The target is a polymerase beta nucleotidyltransferase domain-containing protein from Bacillota.

Target sequence: MNEAENIINEIKEKLIDTINPKAIILFGSTAKNDNDENSDIDLLIIWDGVEDLNNVQRRIKLREIIGFVNKPLDILTYTSDELKQVIKDDRSFTATIIKEGKIIYG

Starting antibody Fv, numbered sequentially along each chain: VH: QVQLQQPGAELVKPGTSMKLSCKASGYTFTDYVMHWVKQRPGQGLEWIGMIFTYSGSAKYNENFKSKATLTVDKSSSTAYMQFSSLTSEDSAVYYCVREPEPGIYRHYPMGYWGQGTTLTVSS VL: DIVLTQSPASLAVSLGQRATISCRASESVTGRSNKYLHWYQQKPGQPPKLLIFRASNLQSGIPVRFSGSGSRTDFTLTINPVEADDVATYYCHQNFSYPWTFGSGTKLEIK

In silico complex, binder last:
Amino acid sequence: MNEAENIINEIKEKLIDTINPKAIILFGSTAKNDNDENSDIDLLIIWDGVEDLNNVQRRIKLREIIGFVNKPLDILTYTSDELKQVIKDDRSFTATIIKEGKIIYG
Amino acid sequence: QVQLQQPGAELVKPGTSMKLSCKASGYTFTDYVMHWVKQRPGQGLEWIGMIFTYSGSAKYNENFKSKATLTVDKSSSTAYMQFSSLTSEDSAVYYCVREPEPGIYRHYPMGYWGQGTTLTVSS
Amino acid sequence: DIVLTQSPASLAVSLGQRATISCRASESVTGRSNKYLHWYQQKPGQPPKLLIFRASNLQSGIPVRFSGSGSRTDFTLTINPVEADDVATYYCHQNFSYPWTFGSGTKLEIK
């Protein structure tokens, strides 16, 4: 119904169709139901099987798959193995995303 | 020591096509998005578009879509903007601008500017 | 397109005094997480230089006499105290919505 939800659904479909990620997690203001039409979009994408790309290259690739959207968009991504390492600190930003984010796929 | 090297000036005749270069050094070229910005005297700054340097995929301001084509050469770490059919309205300073962070990890404004190329289109 | 209206177009300020530059957006450039309004300084013959990002964050290497504030559609750049090195044109910039746009600029002079 609102513009942010439509954009998130489009992004979800593109990612499923192209890379079929292990998970897509929405975080930040849109995950907390503070969403209005001016909300940022923040996504964490768990994407395995791409170890020949470094993390920066994976973010760039995801940005290219998603294309240009008319909302501010921040993308974080990890492989499952990278995720395990970064959440060892349960106070880390990523650990907070896992605890408080909304799983929209996977 | 990030550097974006642009030619200082170009003088061309109306109706020609040309390609402006932006040679990057001091960082991994394909890790960062490159932007192009036009500045005419007294007209302020206009965003032309951006290019993913890894893939060559570009997004344009609609006002420039028929005027400019953005490309990259990864082997020489060089971004290009090619003009179609120049007019006097294209006389301006053109900047290439790198995003300050690799990828889109954080949503920052354009951070590292080249020195600009002064393009003069004159009969 | 989001139009950024800067005021004043030019401003003359005595050394040591405060300069205040306004930027008003035609639509909100503020999300719930971030404010997508930025400030650049441009001196003659030089490219623009980033001063303030996300409304109020001071870029590394920029003196603390520069500050920014605002939200949604109304934003302010403050220079206090003004020094001779601050003679420049100042632009606001939004990257909330495509196409990304700039204000028309405010020229600061010492009177």

All structures and binding effects described here are predicted by computation, and none has been measured.

Candidate 1 makes heavy Tyr32Gly + light Asn34Leu + light Tyr36Glu. Tyr32 has no steady contact, Asn34 grazes target Asp40, and Tyr36, in CDR-L1, hydrogen-bonds to Asp40 and packs against it and Pro72. Predicted binding is greatly reduced, and no reliable pose emerges. A glutamate beside Asp40 may be repelled, though the three edits cannot be separated.

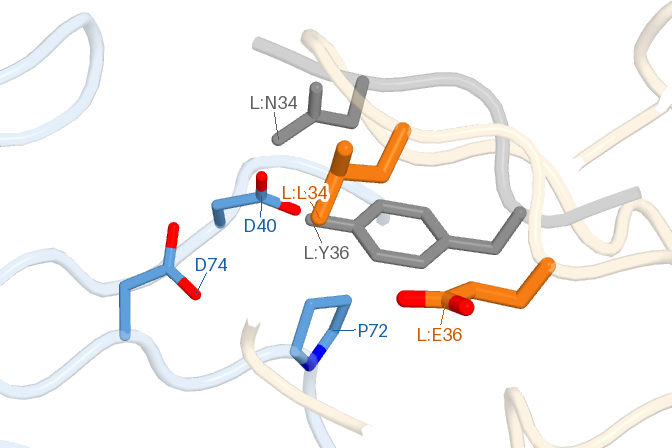
Light Tyr36Glu and Asn34Leu near target Asp40, Pro72 and Asp74, with old side chains gray, new ones orange and target residues blue. Throughout, dashed lines are the polar contacts of just the one model drawn; a bond that most other predictions lack is treated as absent in the text.

Candidate 2 returns to the start with heavy Phe52Glu + light Ser28Asn + light Tyr98Val. Phe52, in CDR-H2, lies against target Arg63, Glu64 and Phe68. Ser28 makes no lasting contact, while Tyr98, in CDR-L3, packs against target Val69 and bonds through its backbone to Asn70. The candidate ranks far worse, and its placement is uncertain. Losing two interface rings and bringing an acid near Glu64 could both contribute.

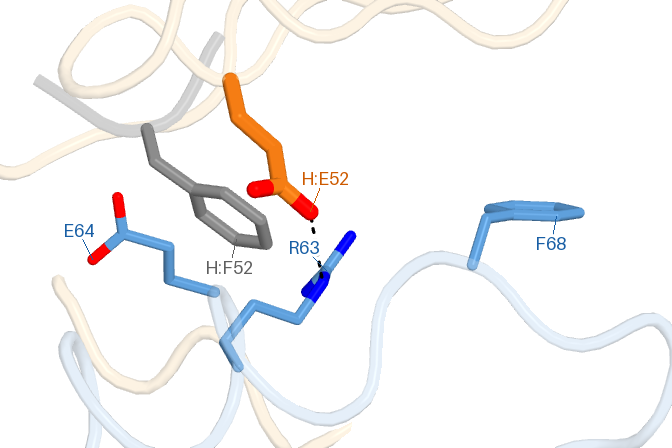
Heavy Phe52Glu with target Arg63, Glu64 and Phe68.

Candidate 3 combines heavy Met50Tyr + light Ser97Pro + light Tyr98Leu. Met50 rests on target Phe68, Ser97 brushes Asn70, and Tyr98 meets Val69 and Asn70. The modelled interaction gets weaker, with no dependable pose. Proline might distort the neighboring backbone that bonds to Asn70, or leucine may replace the ring poorly.

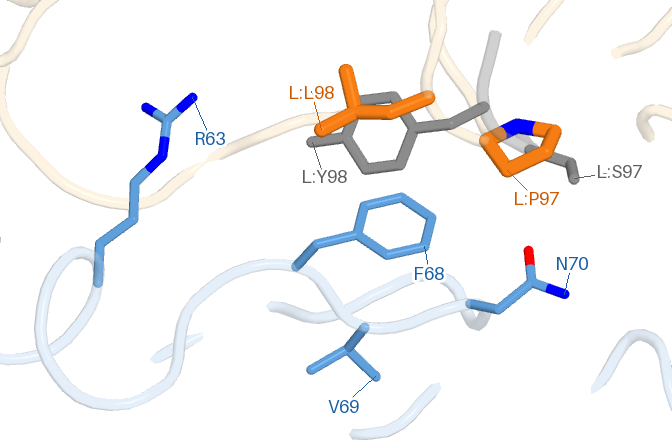
Light Tyr98Leu and Ser97Pro with target Arg63, Phe68, Val69 and Asn70.

Candidate 4 edits the light chain with Ser33Thr + Tyr36Trp + Phe96Met. Ser33 skims target Asp40 and Asp42, Tyr36 contacts Asp40 and Pro72, and Phe96 packs against Asn38 and Pro72. It comes out behind in the prediction. Without a trustworthy pose, crowding by the larger tryptophan is only a guess.

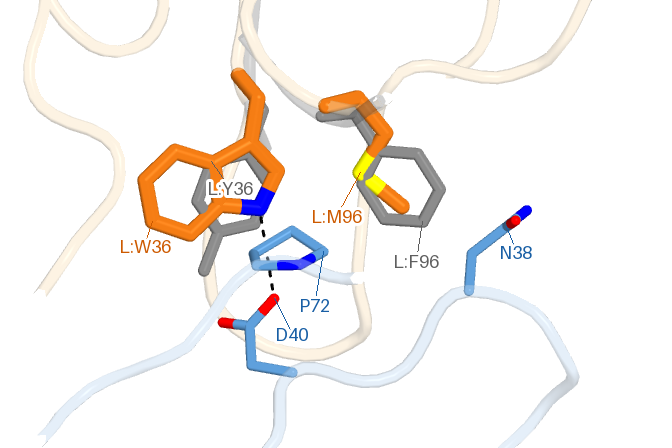
Light Tyr36Trp and Phe96Met with target Asn38, Asp40 and Pro72.

Candidate 5 tries light Arg32Pro + Ser33Gly + Tyr36Leu. Arg32 packs against target Ser29 and Asp34, forms a salt bridge and a hydrogen bond with Asp34, and bonds through its own backbone to Asp40. Ser33 and Tyr36 also touch Asp40. Predicted binding is reduced and the pose is unresolved. The edits strip polar groups facing an acidic loop and may also reshape CDR-L1.

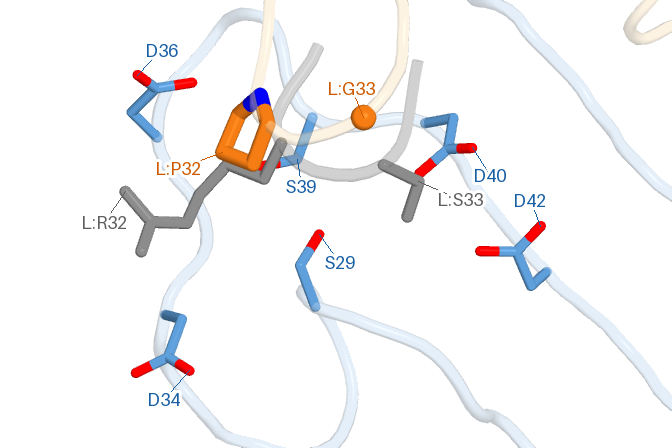
Light Arg32Pro and Ser33Gly with target Ser29, Asp34, Asp36, Ser39, Asp40 and Asp42.

Candidate 6 carries heavy Glu99Phe + heavy Tyr105Ile + light Gly31Asn. In CDR-H3, Glu99 forms a salt bridge with target Arg63 and Tyr105 packs against Arg59. Gly31 lightly touches target Asn38 and Asp40. This ranks worse, again without a credible pose. Removing the charge partner of Arg63 is a plausible cause.

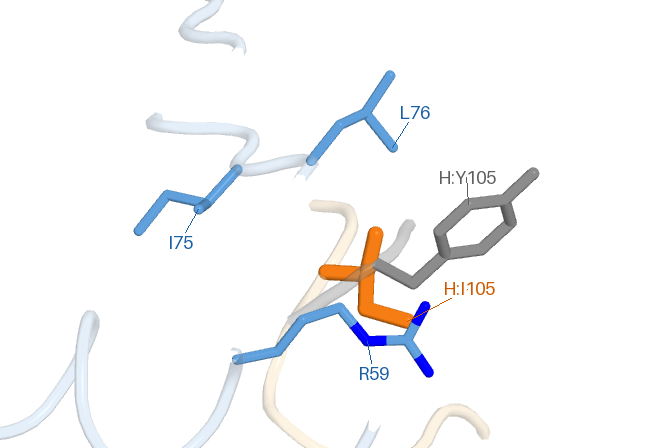
Heavy Tyr105Ile with target Arg59, Ile75 and Leu76.

Candidate 7 pairs light Gly31Leu + Asn34Pro, both at positions that only graze target Asp40, with Gly31 also near Asn38. Predicted binding is essentially unchanged, so the starting design stays. Leu31 packs against target Asn38, Ser39, Asp40 and Pro72, while Pro34 remains marginal. Losses elsewhere, including the bond from light Tyr36 to Asp40 and the contact of heavy Phe52 with Phe68, may cancel the gain.

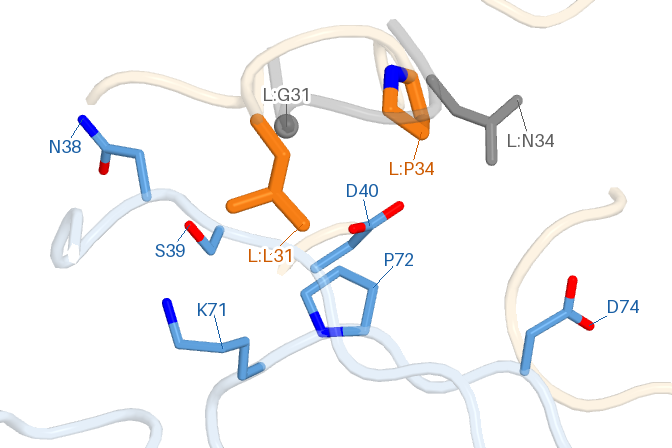
Light Gly31Leu and Asn34Pro with target Asn38, Ser39, Asp40, Lys71, Pro72 and Asp74.

Candidate 8 makes heavy Ser55Lys + light Tyr98Asp. Ser55 just reaches target Glu64, and Tyr98 covers Val69. The modelled interaction gets much weaker, leaving no reliable pose. Lysine might be expected to suit Glu64, so the likelier problem is a small, charged aspartate on a hydrophobic patch.

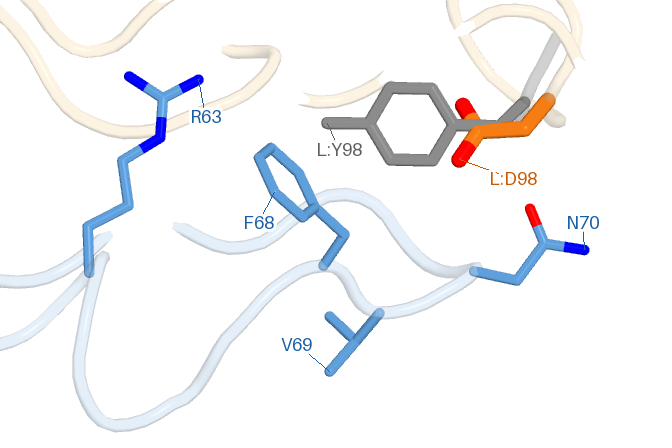
Light Tyr98Asp, laid onto the earlier design's pose, with target Arg63, Phe68, Val69 and Asn70.

Candidate 9 tests light Ser33Thr + Tyr36Ile. Ser33 is at the fringe of target Asp40 and Asp42, and Tyr36 hydrogen-bonds to Asp40 and touches Pro72. It ranks about level and is not kept. Ile36 makes no steady contact, but Thr33 now bonds to Asp40, and heavy Ser57 gains a bond to target Glu64. Threonine may be standing in for the lost hydroxyl, suggesting that Asp40 can take a donor from more than one position.

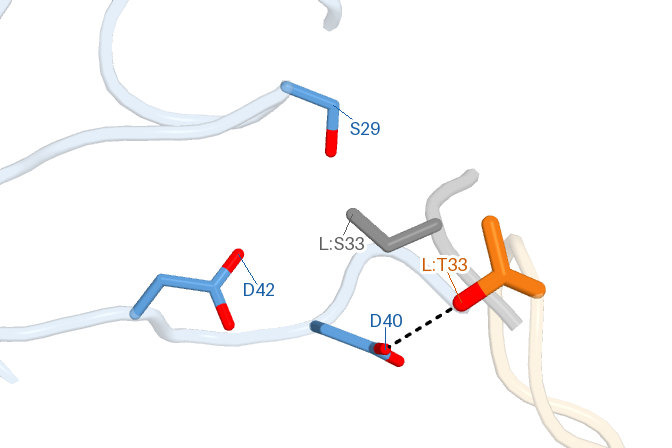
Light Ser33Thr with target Ser29, Asp40 and Asp42.

Candidate 10 combines heavy Pro102Trp + light Ser28Asn + light Ser33His. Pro102 packs against target Val56, Ser28 has no stable partner, and Ser33 skims Asp40 and Asp42. The prediction hardly moves, and the start remains the best design so far. None of the new side chains holds a contact, so the Val56 contact appears dispensable.

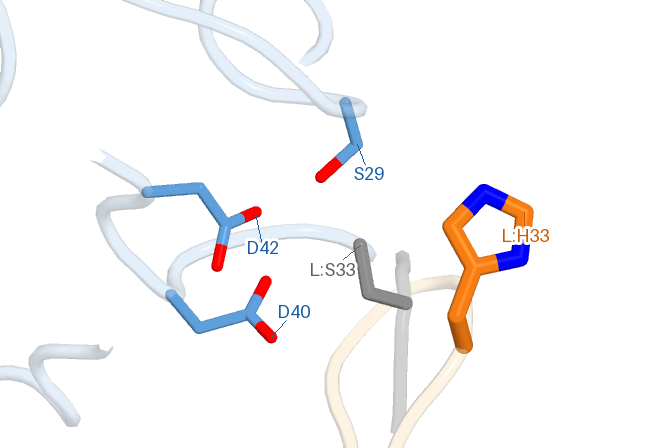
Light Ser33His with target Ser29, Asp40 and Asp42.

Candidate 11 edits the heavy chain with Val33Ala + Tyr54Leu + Arg106Ile. The old residues make only glancing contact with target Arg63, Glu64 and Asp74, respectively. Predicted binding is improved, and all three edits are carried forward. Ala33 stays peripheral, Leu54 packs against Glu64, and Ile106 against Arg63 and Leu73, while heavy Phe52 gains target Gly67. Aliphatic side chains may fit the carbon-rich parts of these residues better, and removing a positive charge near Arg63 could help.

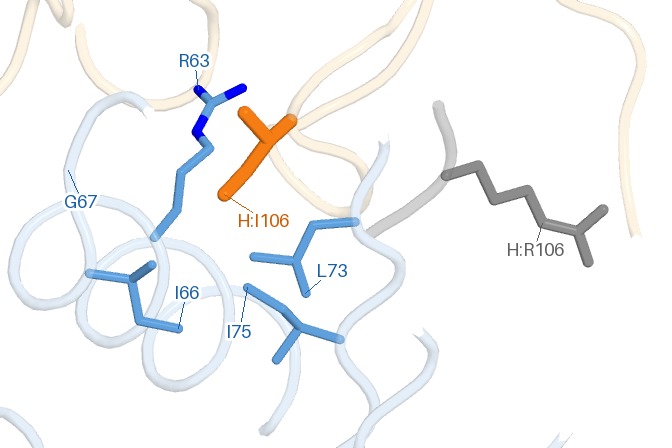
Heavy Arg106Ile, with the old binder laid onto the new pose, near target Arg63, Ile66, Gly67, Leu73 and Ile75.

Candidate 12 adds heavy Leu54Phe + light Ser28Asp + light Tyr98Arg. Leu54 rests on target Glu64, Ser28 brushes Asn38, and Tyr98 now packs against Phe68, Val69 and Asn70. It falls far behind the best design so far in the prediction, with no convincing pose. Arginine may suit this largely nonpolar patch poorly, although the other edits could share the blame.

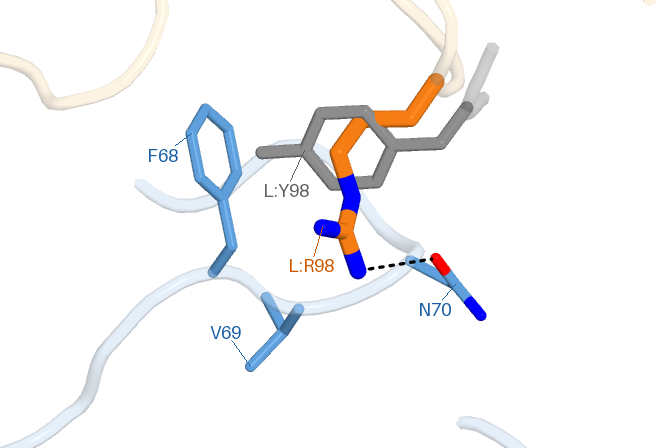
Light Tyr98Arg with target Phe68, Val69 and Asn70.

Candidate 13 builds on candidate 11 with heavy Glu101Leu + light Tyr98Phe. Glu101 has no steady contact, and Tyr98 lies along target Phe68, Val69 and Asn70. The modelled interaction gets stronger, and both edits are kept. Phe98 preserves that packing and the backbone bond to Asn70, so the hydroxyl seems unnecessary. Leu101 still lacks a partner. Light Asn34 gains a bond to target Asp40, and light Arg32 moves its salt bridge from Asp34 to Asp36, but the contacts do not clearly explain the gain.

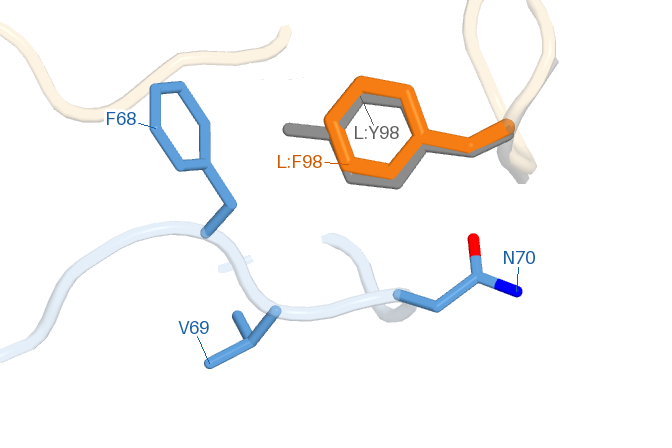
Light Tyr98Phe with target Phe68, Val69 and Asn70.

Candidate 14 adds heavy Ser57Gln + heavy Tyr105Ser + light Phe96Met. Ser57 grazes target Phe68. Tyr105 now packs against target Arg63, Gly67 and Leu73 and bonds to the backbone of Gly67 and Val69, while Phe96 touches Pro72. The candidate ranks better and becomes the best design so far. Gln57 bonds to the backbone of Glu64, Ser105 to the backbone of strand residue Leu73, and Met96 packs against both Asn38 and Pro72. Glutamine's reach, serine's small size and methionine's flexibility may together allow a closer fit.

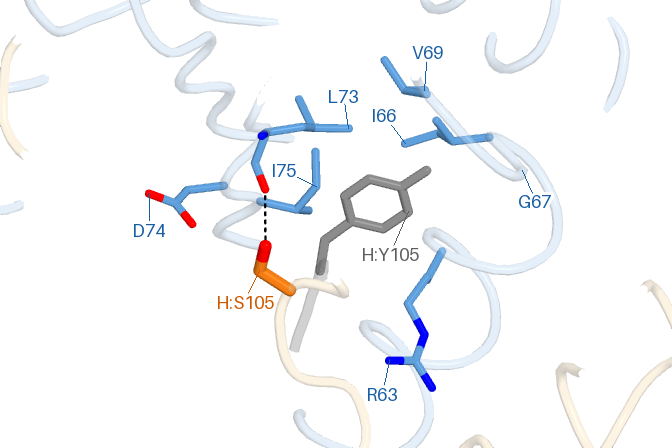
Heavy Tyr105Ser with target Arg63, Ile66, Gly67, Val69, Leu73, Asp74 and Ile75.

Candidate 15 makes heavy Gln57Ser + Ser105Tyr + Ile106Gly. Gln57 and Ser105 bond to the target backbone at Glu64 and Leu73, and Ile106 now packs against Phe68. Predicted binding is reduced, so the edits are dropped. Ser57 only brushes Phe68 and Gly106 has no steady contact. Tyr105 packs against Arg63 and Leu73 and bonds to the backbone of Gly67, which apparently does not make up for the losses.

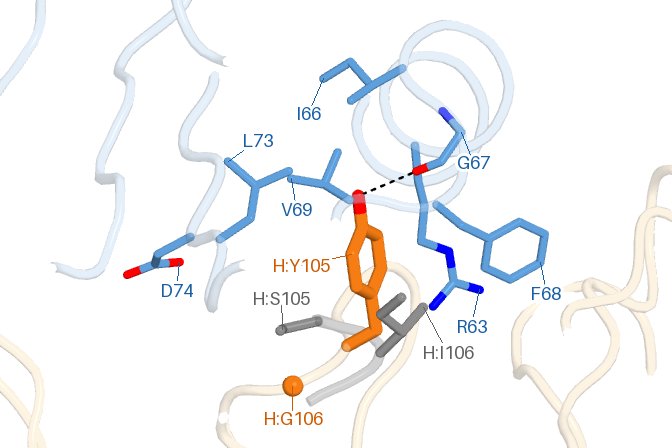
Heavy Ser105Tyr and Ile106Gly with target Arg63, Ile66, Gly67, Phe68, Val69, Leu73 and Asp74.

Candidate 14 is the best overall, with a confidently modelled interface and predicted binding far better than the start. It carries heavy Val33Ala + Tyr54Leu + Ser57Gln + Glu101Leu + Tyr105Ser + Arg106Ile and light Phe96Met + Tyr98Phe.

Final sequence: VH: QVQLQQPGAELVKPGTSMKLSCKASGYTFTDYAMHWVKQRPGQGLEWIGMIFTLSGQAKYNENFKSKATLTVDKSSSTAYMQFSSLTSEDSAVYYCVREPLPGISIHYPMGYWGQGTTLTVSS VL: DIVLTQSPASLAVSLGQRATISCRASESVTGRSNKYLHWYQQKPGQPPKLLIFRASNLQSGIPVRFSGSGSRTDFTLTINPVEADDVATYYCHQNMSFPWTFGSGTKLEIK

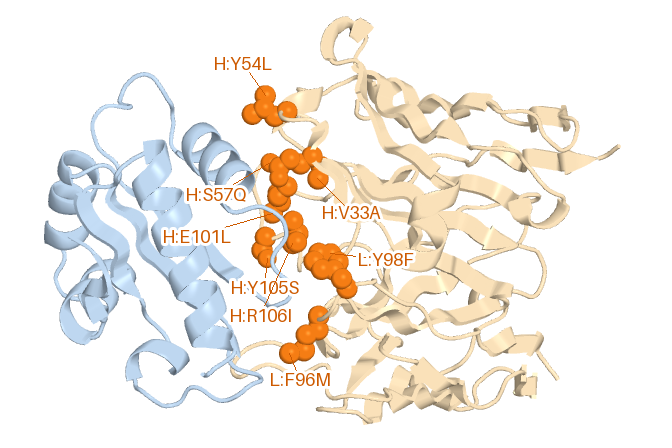
The final complex, with the target pale blue, the binder pale orange and side chains that differ from the start as orange spheres.

The predictions favor a binder that surrounds target Phe68 with hydrophobic side chains, here heavy Met50, Phe52 and Ile106 and light Phe98. On the adjoining helix, they favor acidic heavy Glu99 opposite Arg63, with heavy Leu54 packing against Glu64. Polar heavy Gln57 and small heavy Ser105 supply hydrogen bonds to the target backbone. Target Pro72 takes packing from heavy His107 and light Tyr36 and Met96, while Asp40 takes donors such as light Asn34 and Tyr36.

Light position 98 appears to need an aromatic ring, since every candidate with an aliphatic or charged residue there ranks worse. The predictions also argue against acids near target Asp40 or Glu64, removing the partner of Arg63, and stripping polar groups from CDR-L1 without replacement. Because every candidate combines edits, these preferences remain inferences.